# Fitting a helical minibinder to a cupin domain

This site on a cupin type-1 domain-containing protein from Actinomycetes poses a mixed chemical problem. Its strands and loops place hydrophobic side chains among charges and exposed backbone, so a binder has to cover greasy surface without stranding polar groups. All structures and binding effects described here are computed, not measured.

Target sequence: MGRPTSGFTHAEYTGLVDDGKYPDTPLVPLDEPFVNSSGRILNVLLKRFTSAAWIESNAGSLRANHYHKTDWHYSFVASGTVVYGWRPSGSTALPEVSEFHAGQLFFTPPMVEHVMYFPVPTTFMTFARNLRDHVSHESDVVRVDPLFSVVWSETAGTFTYKINGPDRRSSPAGGPLS

Starting 70-residue minibinder: SYREIFEKGIKIAREEGDEELASLLIKARNGEATFAEIKRLGELAMKHEYAKKNSEDILTYAFWAAPDYS

Modelled complex:
């Protein structure tokens, strides 16, 4: 069961949100902050979205290695660092890699394979096109051969990441639940 | 495939007498391992030839398989 919404179906709700205009690159420039005697106001996102999530990730952890068929998300880094790898779905090129730090906003469109590695403890907030209930999310996600893998470092006692080349592995049998 | 890697890894871990590794591989395969358990899995995998050879796939899958919904 998805979250209650004020009488809208999921399709109606996302139709109000998605205007089809997407950033061209992952890094999304932010407006200049408003500064006064009380402090600063940084406008993070001035677009409609359906759901938001606060995500805390351990140093050395990895998320994604997938693409979304319809969903997109903006991700604001509240603290830490995201090492972000991405490429269009079906590409055989090496992933492009960017680092995003606290105070930055980045975007992931539909049909773009992406992965995130967190070299330090990292908190970010997502603002997504779709509701994030389990059934809707799993039906929209397509797992892919990993863009990044993790490598265990005995000396560090944690993980480092590796960018994978064009030599892809098969997706797991039965998808994410197997 | 990942399924084959995990099933063989679990079998070999048991054959080599490492029930902790077998248990962690089962949790990781099922998407149920915590971060601490994935770190422990990384440590133990280095002690076993098969798990060490496949450690990148095992550990990468362990992060990937966990449900991640709002």
């Amino acid at each position: 069961m998805g979250r209650p919404t004020s009488g809208f179906t999921h399709a109606e709700y996302t139709g109000l949100v998605d205007d089809g205009k997407y950033p061209d690159t992952p890094l999304v420039p932010l407006d200049e902050p408003f500064v006064n005697s009380s402090g600063r106001i940084l406008n993070v996102l001035l677009k409609r979205f359906t759901s938001a999530a606060w995500i805390e990730s351990n140093a050395g952890s990895l998320r994604a290695n997938h693409y979304h068929k319809t969903d997109w998300h903006y991700s604001f880094v509240a603290s830490g660092t995201v090492v972000y790898g991405w490429r269009p779905s079906g590409s055989t090129a090496l992933p492009e890699v960017s680092e995003f730090h606290a105070g930055q906003l980045f975007f992931t469109p539909p049909m773009v394979e992406h992965v995130m590695y967190f070299p330090v403890p990292t908190t970010f907030m997502t603002f997504a096109r779709n509701l994030r209930d389990h059934v809707s999310h799993e039906s929209d996600v397509v797992r892919v051969d990993p863009l990044f893998s993790v490598v265990w470092s005995e000396t560090a006692g944690t993980f480092t990441y590796k960018i994978n080349g064009p030599d892809r592995r098969s997706s797991p049998a039965g998808g994410p639940l197997s | 495939s990942y399924r084959e890697i995990f099933e063989k890894g679990i079998k070999i871990a048991r054959e080599e007498g490492d029930e902790e590794l077998a248990s962690l591989l089962i949790k990781a395969r099922n998407g149920e391992a915590t971060f601490a358990e994935i770190k422990r899995l990384g440590e133990l995998a280095m002690k076993h030839e098969y798990a060490k050879k496949n450690s990148e796939d095992i550990l990468t899958y362990a992060f990937w398989a966990a449900p991640d919904y709002s």

Initially, the binder's third helix lies against target Trp152 and Phe159, its fourth crosses Leu62 and Val150, and its tail reaches Arg63 and His134. Mutations are always in the binder, and each mutant is compared with the working design, the best so far.

## Glu43Val + Tyr69Phe

The predicted binding call for Glu43Val + Tyr69Phe is no change. In helix 3, valine rests on target Trp152 as glutamate did. In the tail, Phe69 keeps target His134 and adds Arg132 and His137, suggesting that the tyrosine hydroxyl is dispensable. The starting design stays.

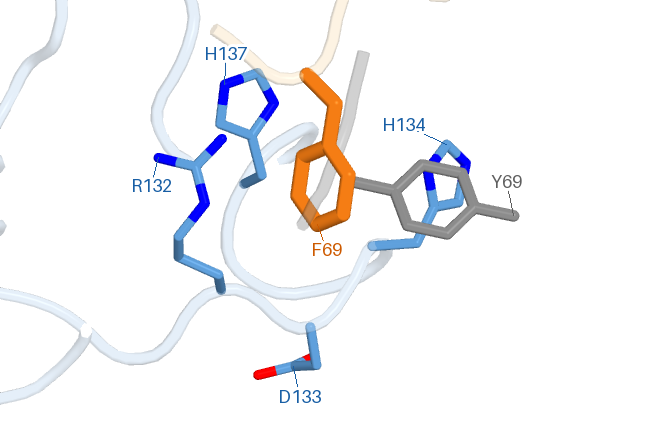
Tyr69Phe, with the old side chain gray and the new one orange, beside target Arg132, Asp133, His134 and His137 in blue. Only one of the repeated predictions is pictured each time, with dashes for its possible hydrogen bonds; a bond that most other predictions lack is treated as absent in the text.

## Ser1Gly + Ala36Glu

The Ser1Gly + Ala36Glu mutant is predicted to bind about as tightly as the working design. Neither the N-terminal residue nor position 36 in helix 3 holds the target steadily, before or after. The tail gains backbone hydrogen bonds without evident benefit, and neither mutation is kept.

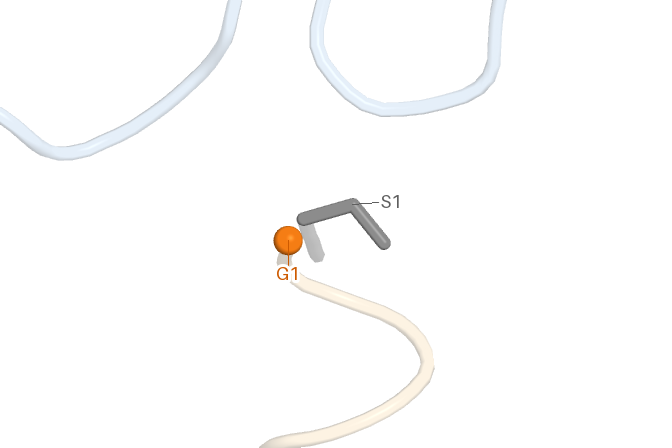
Ser1Gly, with no target residue near enough to draw.

## Asp68Glu + Tyr69Trp

For Asp68Glu + Tyr69Trp, the computed verdict is unfavorable. The longer acid trades a salt bridge with target Arg63 for a hydrogen bond to the target backbone at Ala64, while the indole keeps target His134 and adds Asp133. Either the lost charge pair or the added bulk could be responsible, and both mutations are dropped.

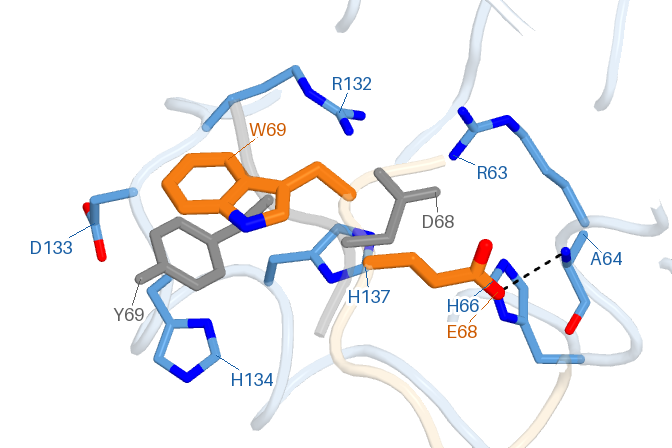
Asp68Glu and Tyr69Trp among target residues including Arg63, Ala64, Asp133 and His134.

## Phe63Ser + Asp68Glu

With Phe63Ser + Asp68Glu, predicted binding suffers badly. Binder Phe63, in helix 4, sits among target Ser61, Leu62, Val150 and Phe159, whereas serine only grazes Leu62 and Val150. Glu68 also loses the bridge to target Arg63. I suspect the vacated hydrophobic patch matters most, though this discarded pair cannot separate the effects.

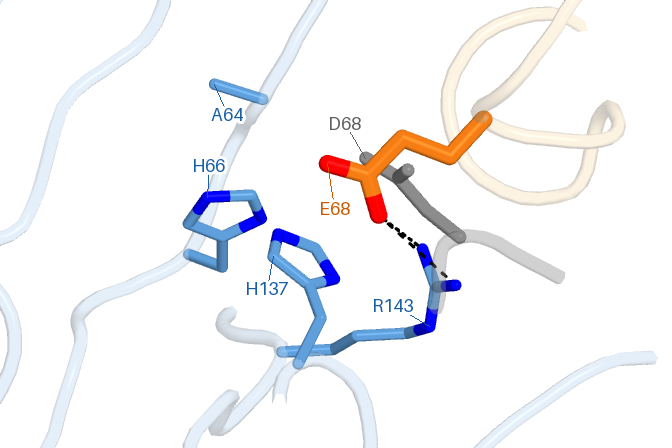
Asp68Glu, with the old binder laid onto the new pose, near target Ala64, His66, His137 and Arg143.

## Leu59Tyr + Phe63Arg

The Leu59Tyr + Phe63Arg mutant is modelled to engage the target far less strongly than the working design. Both original helix 4 residues touch target Phe159, but the mutant cannot be placed reliably, so its contacts are unknown. A charge and a bulkier neighbor plausibly suit this nonpolar surface poorly. Neither is kept.

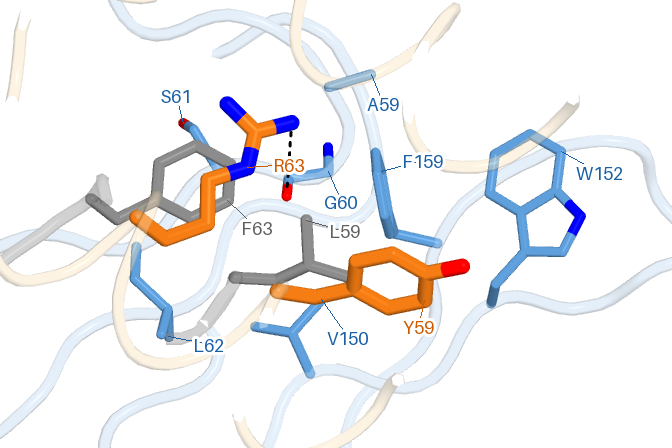
Leu59Tyr and Phe63Arg with target residues including Leu62, Val150, Trp152 and Phe159.

## Ile38Leu + Glu43Lys

The expectation is that Ile38Leu + Glu43Lys strengthens binding. These helix 3 positions keep their respective target partners, Phe159 and Trp152. Elsewhere, binder Leu59 gains target Val150 and Trp152, and binder Trp64 hydrogen-bonds to the backbone of target Val144. Leucine may let the helices settle better, and lysine may suit the nearby target Glu154, but neither is tested alone. This mutant becomes the working design.

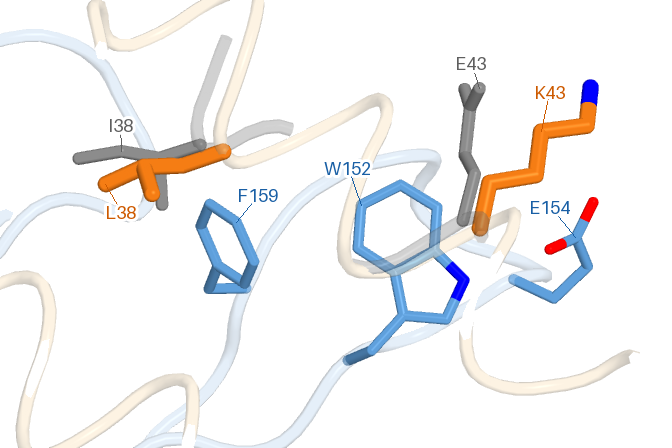
Ile38Leu and Glu43Lys with target Trp152, Glu154 and Phe159.

## Glu56Gln + Ala66Gln

The predicted call for Glu56Gln + Ala66Gln is a gain. In helix 4, Gln56 replaces a salt bridge to target Lys162 with hydrogen bonds to that lysine and target Ser149. In the tail, Ala66 only brushed target Arg143, while Gln66 makes a backbone hydrogen bond to it. Binder Tyr61 also bonds to the backbone of target Leu177. This wider polar network may explain the gain, and both mutations join the working design.

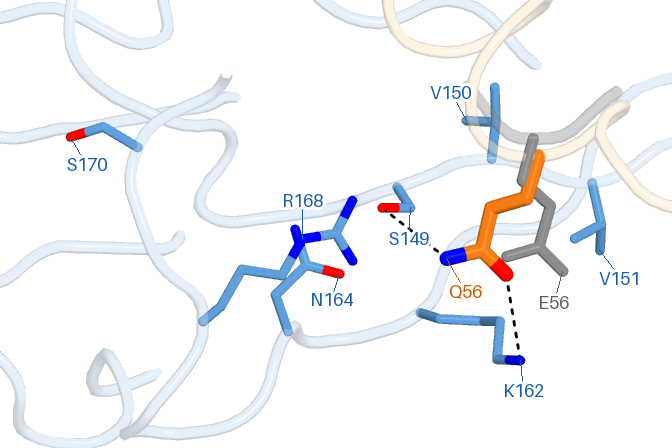
Glu56Gln among target residues including Ser149, Val151 and Lys162.

## Met46Phe + Ala65Glu

The Met46Phe + Ala65Glu mutant is predicted to bind less tightly than the working design. Phe46, in helix 3, meets target Trp152 more fully than methionine did, but Glu65, in helix 4, loses alanine's faint touch on target Arg143 and Pro176. Binder Arg3, Arg29 and Tyr61 lose interactions with target Leu177, which may outweigh the aromatic contact. The pair is set aside.

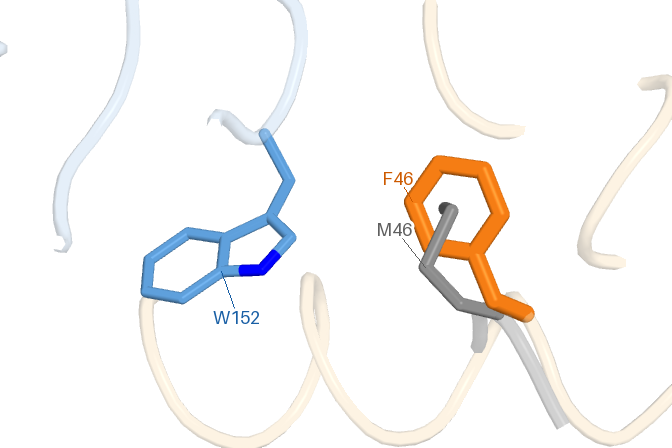
Met46Phe beside target Trp152.

## Gln66Asn + Ser70Phe

Looking at Gln66Asn + Ser70Phe, the modelled verdict is unfavorable. Asn66 loses the backbone hydrogen bond to target Arg143. The terminal Phe70 leans on target Ala64, giving up serine's contact with Arg63 and backbone bond to His66. The tail seems to lose useful polar anchoring, and the working design stands.

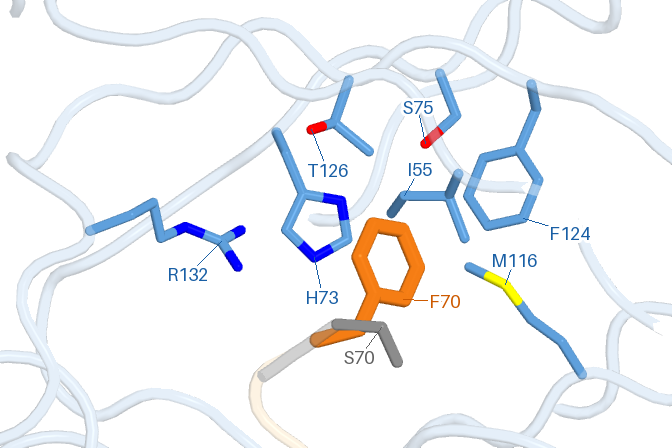
Ser70Phe with target residues including Ile55, His73, Met116, Phe124 and Arg132.

## Arg3Glu + Gln56Glu

With Arg3Glu + Gln56Glu, predicted binding is essentially unaffected. Position 3, in helix 1, lets go of target Leu177, while the restored Glu56 recovers its salt bridge to target Lys162. Acid and amide both appear workable there, hinting that Gln66 contributed to the earlier gain, although Arg3Glu clouds the comparison. Neither mutation is adopted.

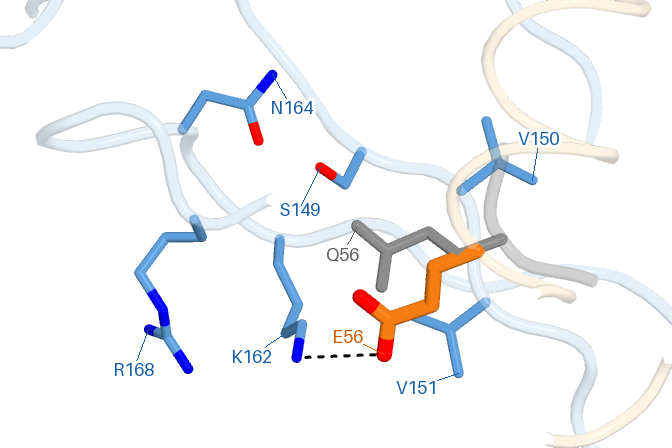
Gln56Glu near target residues including Ser149, Val151 and Lys162.

## Thr60Val + Tyr69Trp

The Thr60Val + Tyr69Trp mutant is computed to engage the target less strongly than the working design. In helix 4, valine preserves threonine's packing against target Pro146 and Ser149 but has no hydroxyl for the Val150 backbone. Trp69 exchanges target His137 and Glu138 for Asp133. Either change could be costly, and neither is carried forward.

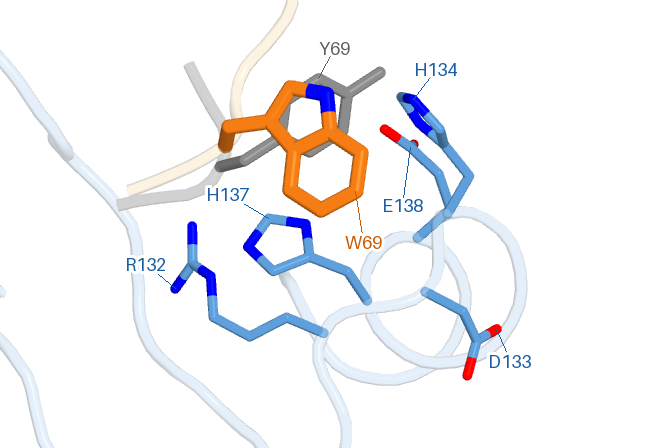
Tyr69Trp with target Arg132, Asp133, His134, His137 and Glu138.

## Tyr2His + Asp68Glu

The expectation is that Tyr2His + Asp68Glu leaves binding about the same. His2, in helix 1, loses tyrosine's contact with target Leu177. Glu68 keeps the hydrogen bond to target Ala64 but forfeits the Arg63 salt bridge. That bridge therefore looks dispensable here, shifting suspicion for the earlier Asp68Glu losses toward the accompanying mutations. The working design is unchanged.

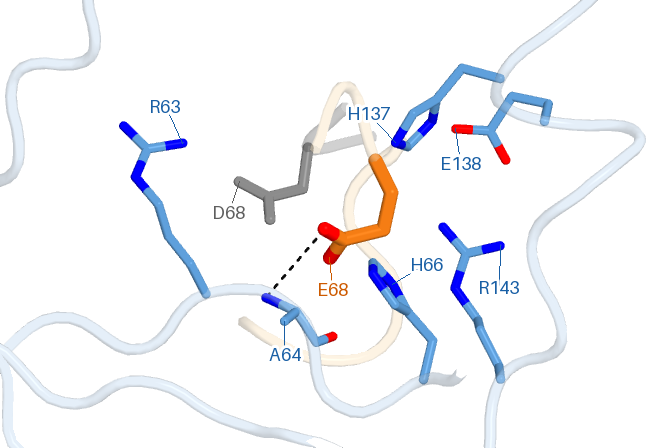
Asp68Glu among target residues including Arg63, Ala64 and His66.

## Phe63Ile + Tyr69Ala

The predicted call for Phe63Ile + Tyr69Ala is a large loss. Isoleucine still reaches target Leu62 and Val150 but misses Ser61 and Phe159. Ala69 retains the backbone bond to target Arg132 but none of the ring's packing against His134, His137 and Glu138. Broad aromatic surface probably matters at one or both positions, and both rings stay.

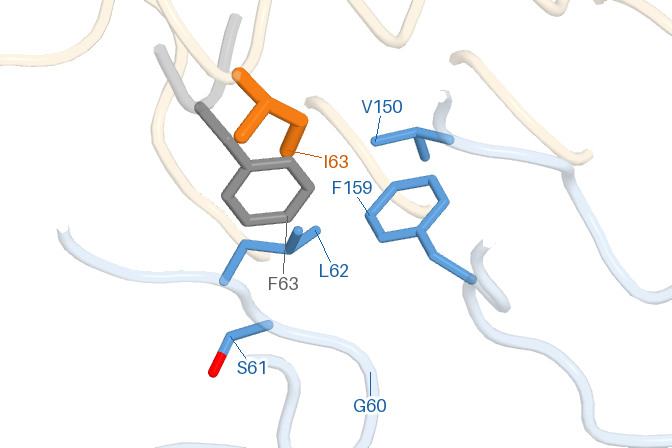
Phe63Ile with target Gly60, Ser61, Leu62, Val150 and Phe159.

## Tyr2Arg + Lys39Phe

The Tyr2Arg + Lys39Phe mutant is predicted to bind less tightly than the working design. Arg2 leaves target Leu177 for a salt bridge with Asp145. In helix 3, Phe39 keeps target Trp152 and Phe159 and adds Thr158, but cannot donate lysine's hydrogen bond to the Gly157 backbone. Binder Leu38 also slips off target Phe159. The new contacts apparently fail to repay these losses, so the pair is dropped.

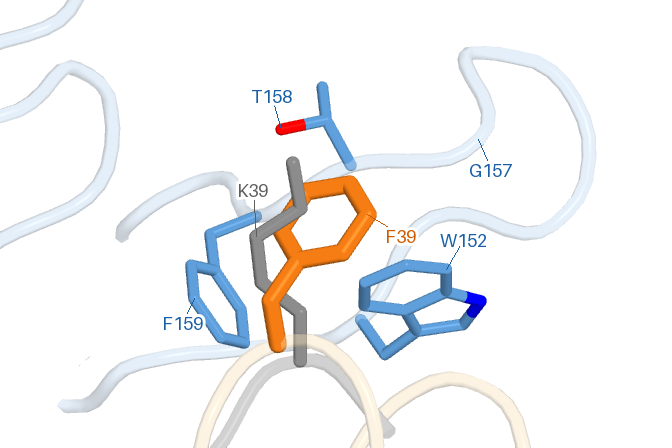
Lys39Phe beside target Trp152, Gly157, Thr158 and Phe159.

## Phe35Trp + Thr60His

For Phe35Trp + Thr60His, the computed verdict is strongly unfavorable. In helix 3, Trp35 keeps target Asn58, Ser61 and Phe159 and adds Gly60. His60 touches target Asn65 and Pro146 but loses Ser149 and the bond to the Val150 backbone. Binder Gln56 and Tyr61 lose hydrogen bonds too, suggesting that added bulk unseats helix 4. Neither mutation is kept.

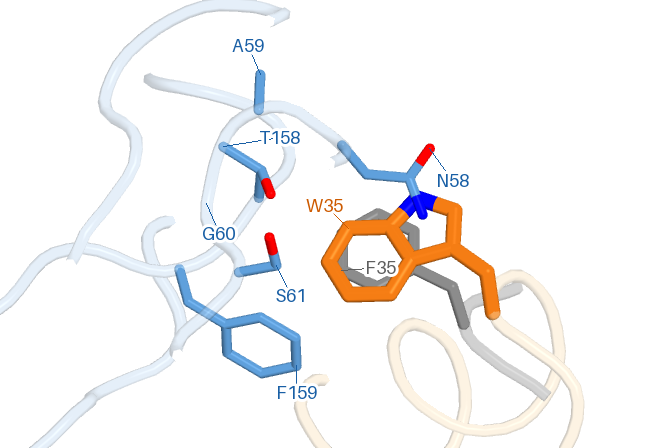
Phe35Trp among target residues including Asn58, Gly60, Ser61 and Phe159.

## What the target asks of a binder

The best design overall carries Ile38Leu + Glu43Lys + Glu56Gln + Ala66Gln. It is predicted to bind far better than the start, with a confidently modelled interface.

Final sequence: SYREIFEKGIKIAREEGDEELASLLIKARNGEATFAELKRLGKLAMKHEYAKKNSQDILTYAFWAQPDYS

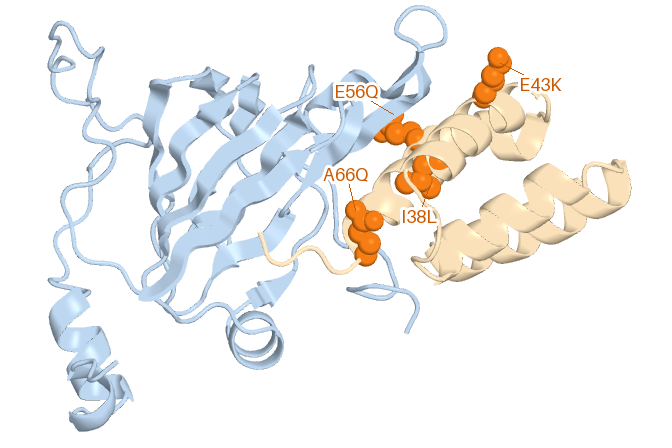
The final complex, with the target pale blue, the binder pale orange and side chains that differ from the start as orange spheres.

The predictions favor a hydrophobic center, with binder Phe35, Leu38, Leu59 and Phe63 gathered around target Phe159. The case for Phe63 is strongest, since every mutant replacing it fares far worse, though always with a second mutation.

Around that center, they favor hydrogen bonds to the target's backbone: from the small hydroxyl-bearing Thr60 to Val150, from Lys39 to Gly157, from Trp64 to Val144 and from Tyr61 to Leu177. Binder Lys43 lies on target Trp152 and, in the final model, pairs with Glu154, while position 56 seems to accept an amide or an acid. In the binder's tail, the favored pattern is Gln66, a small polar residue at 70 and a tyrosine-sized ring at 69, with either acid apparently tolerated at 68.

With the caution that all mutations come in pairs, the predictions argue against shrinking or charging position 63, putting tryptophan at 69, and trading the polar residues at 39, 60 and 70 for greasier or bulkier ones.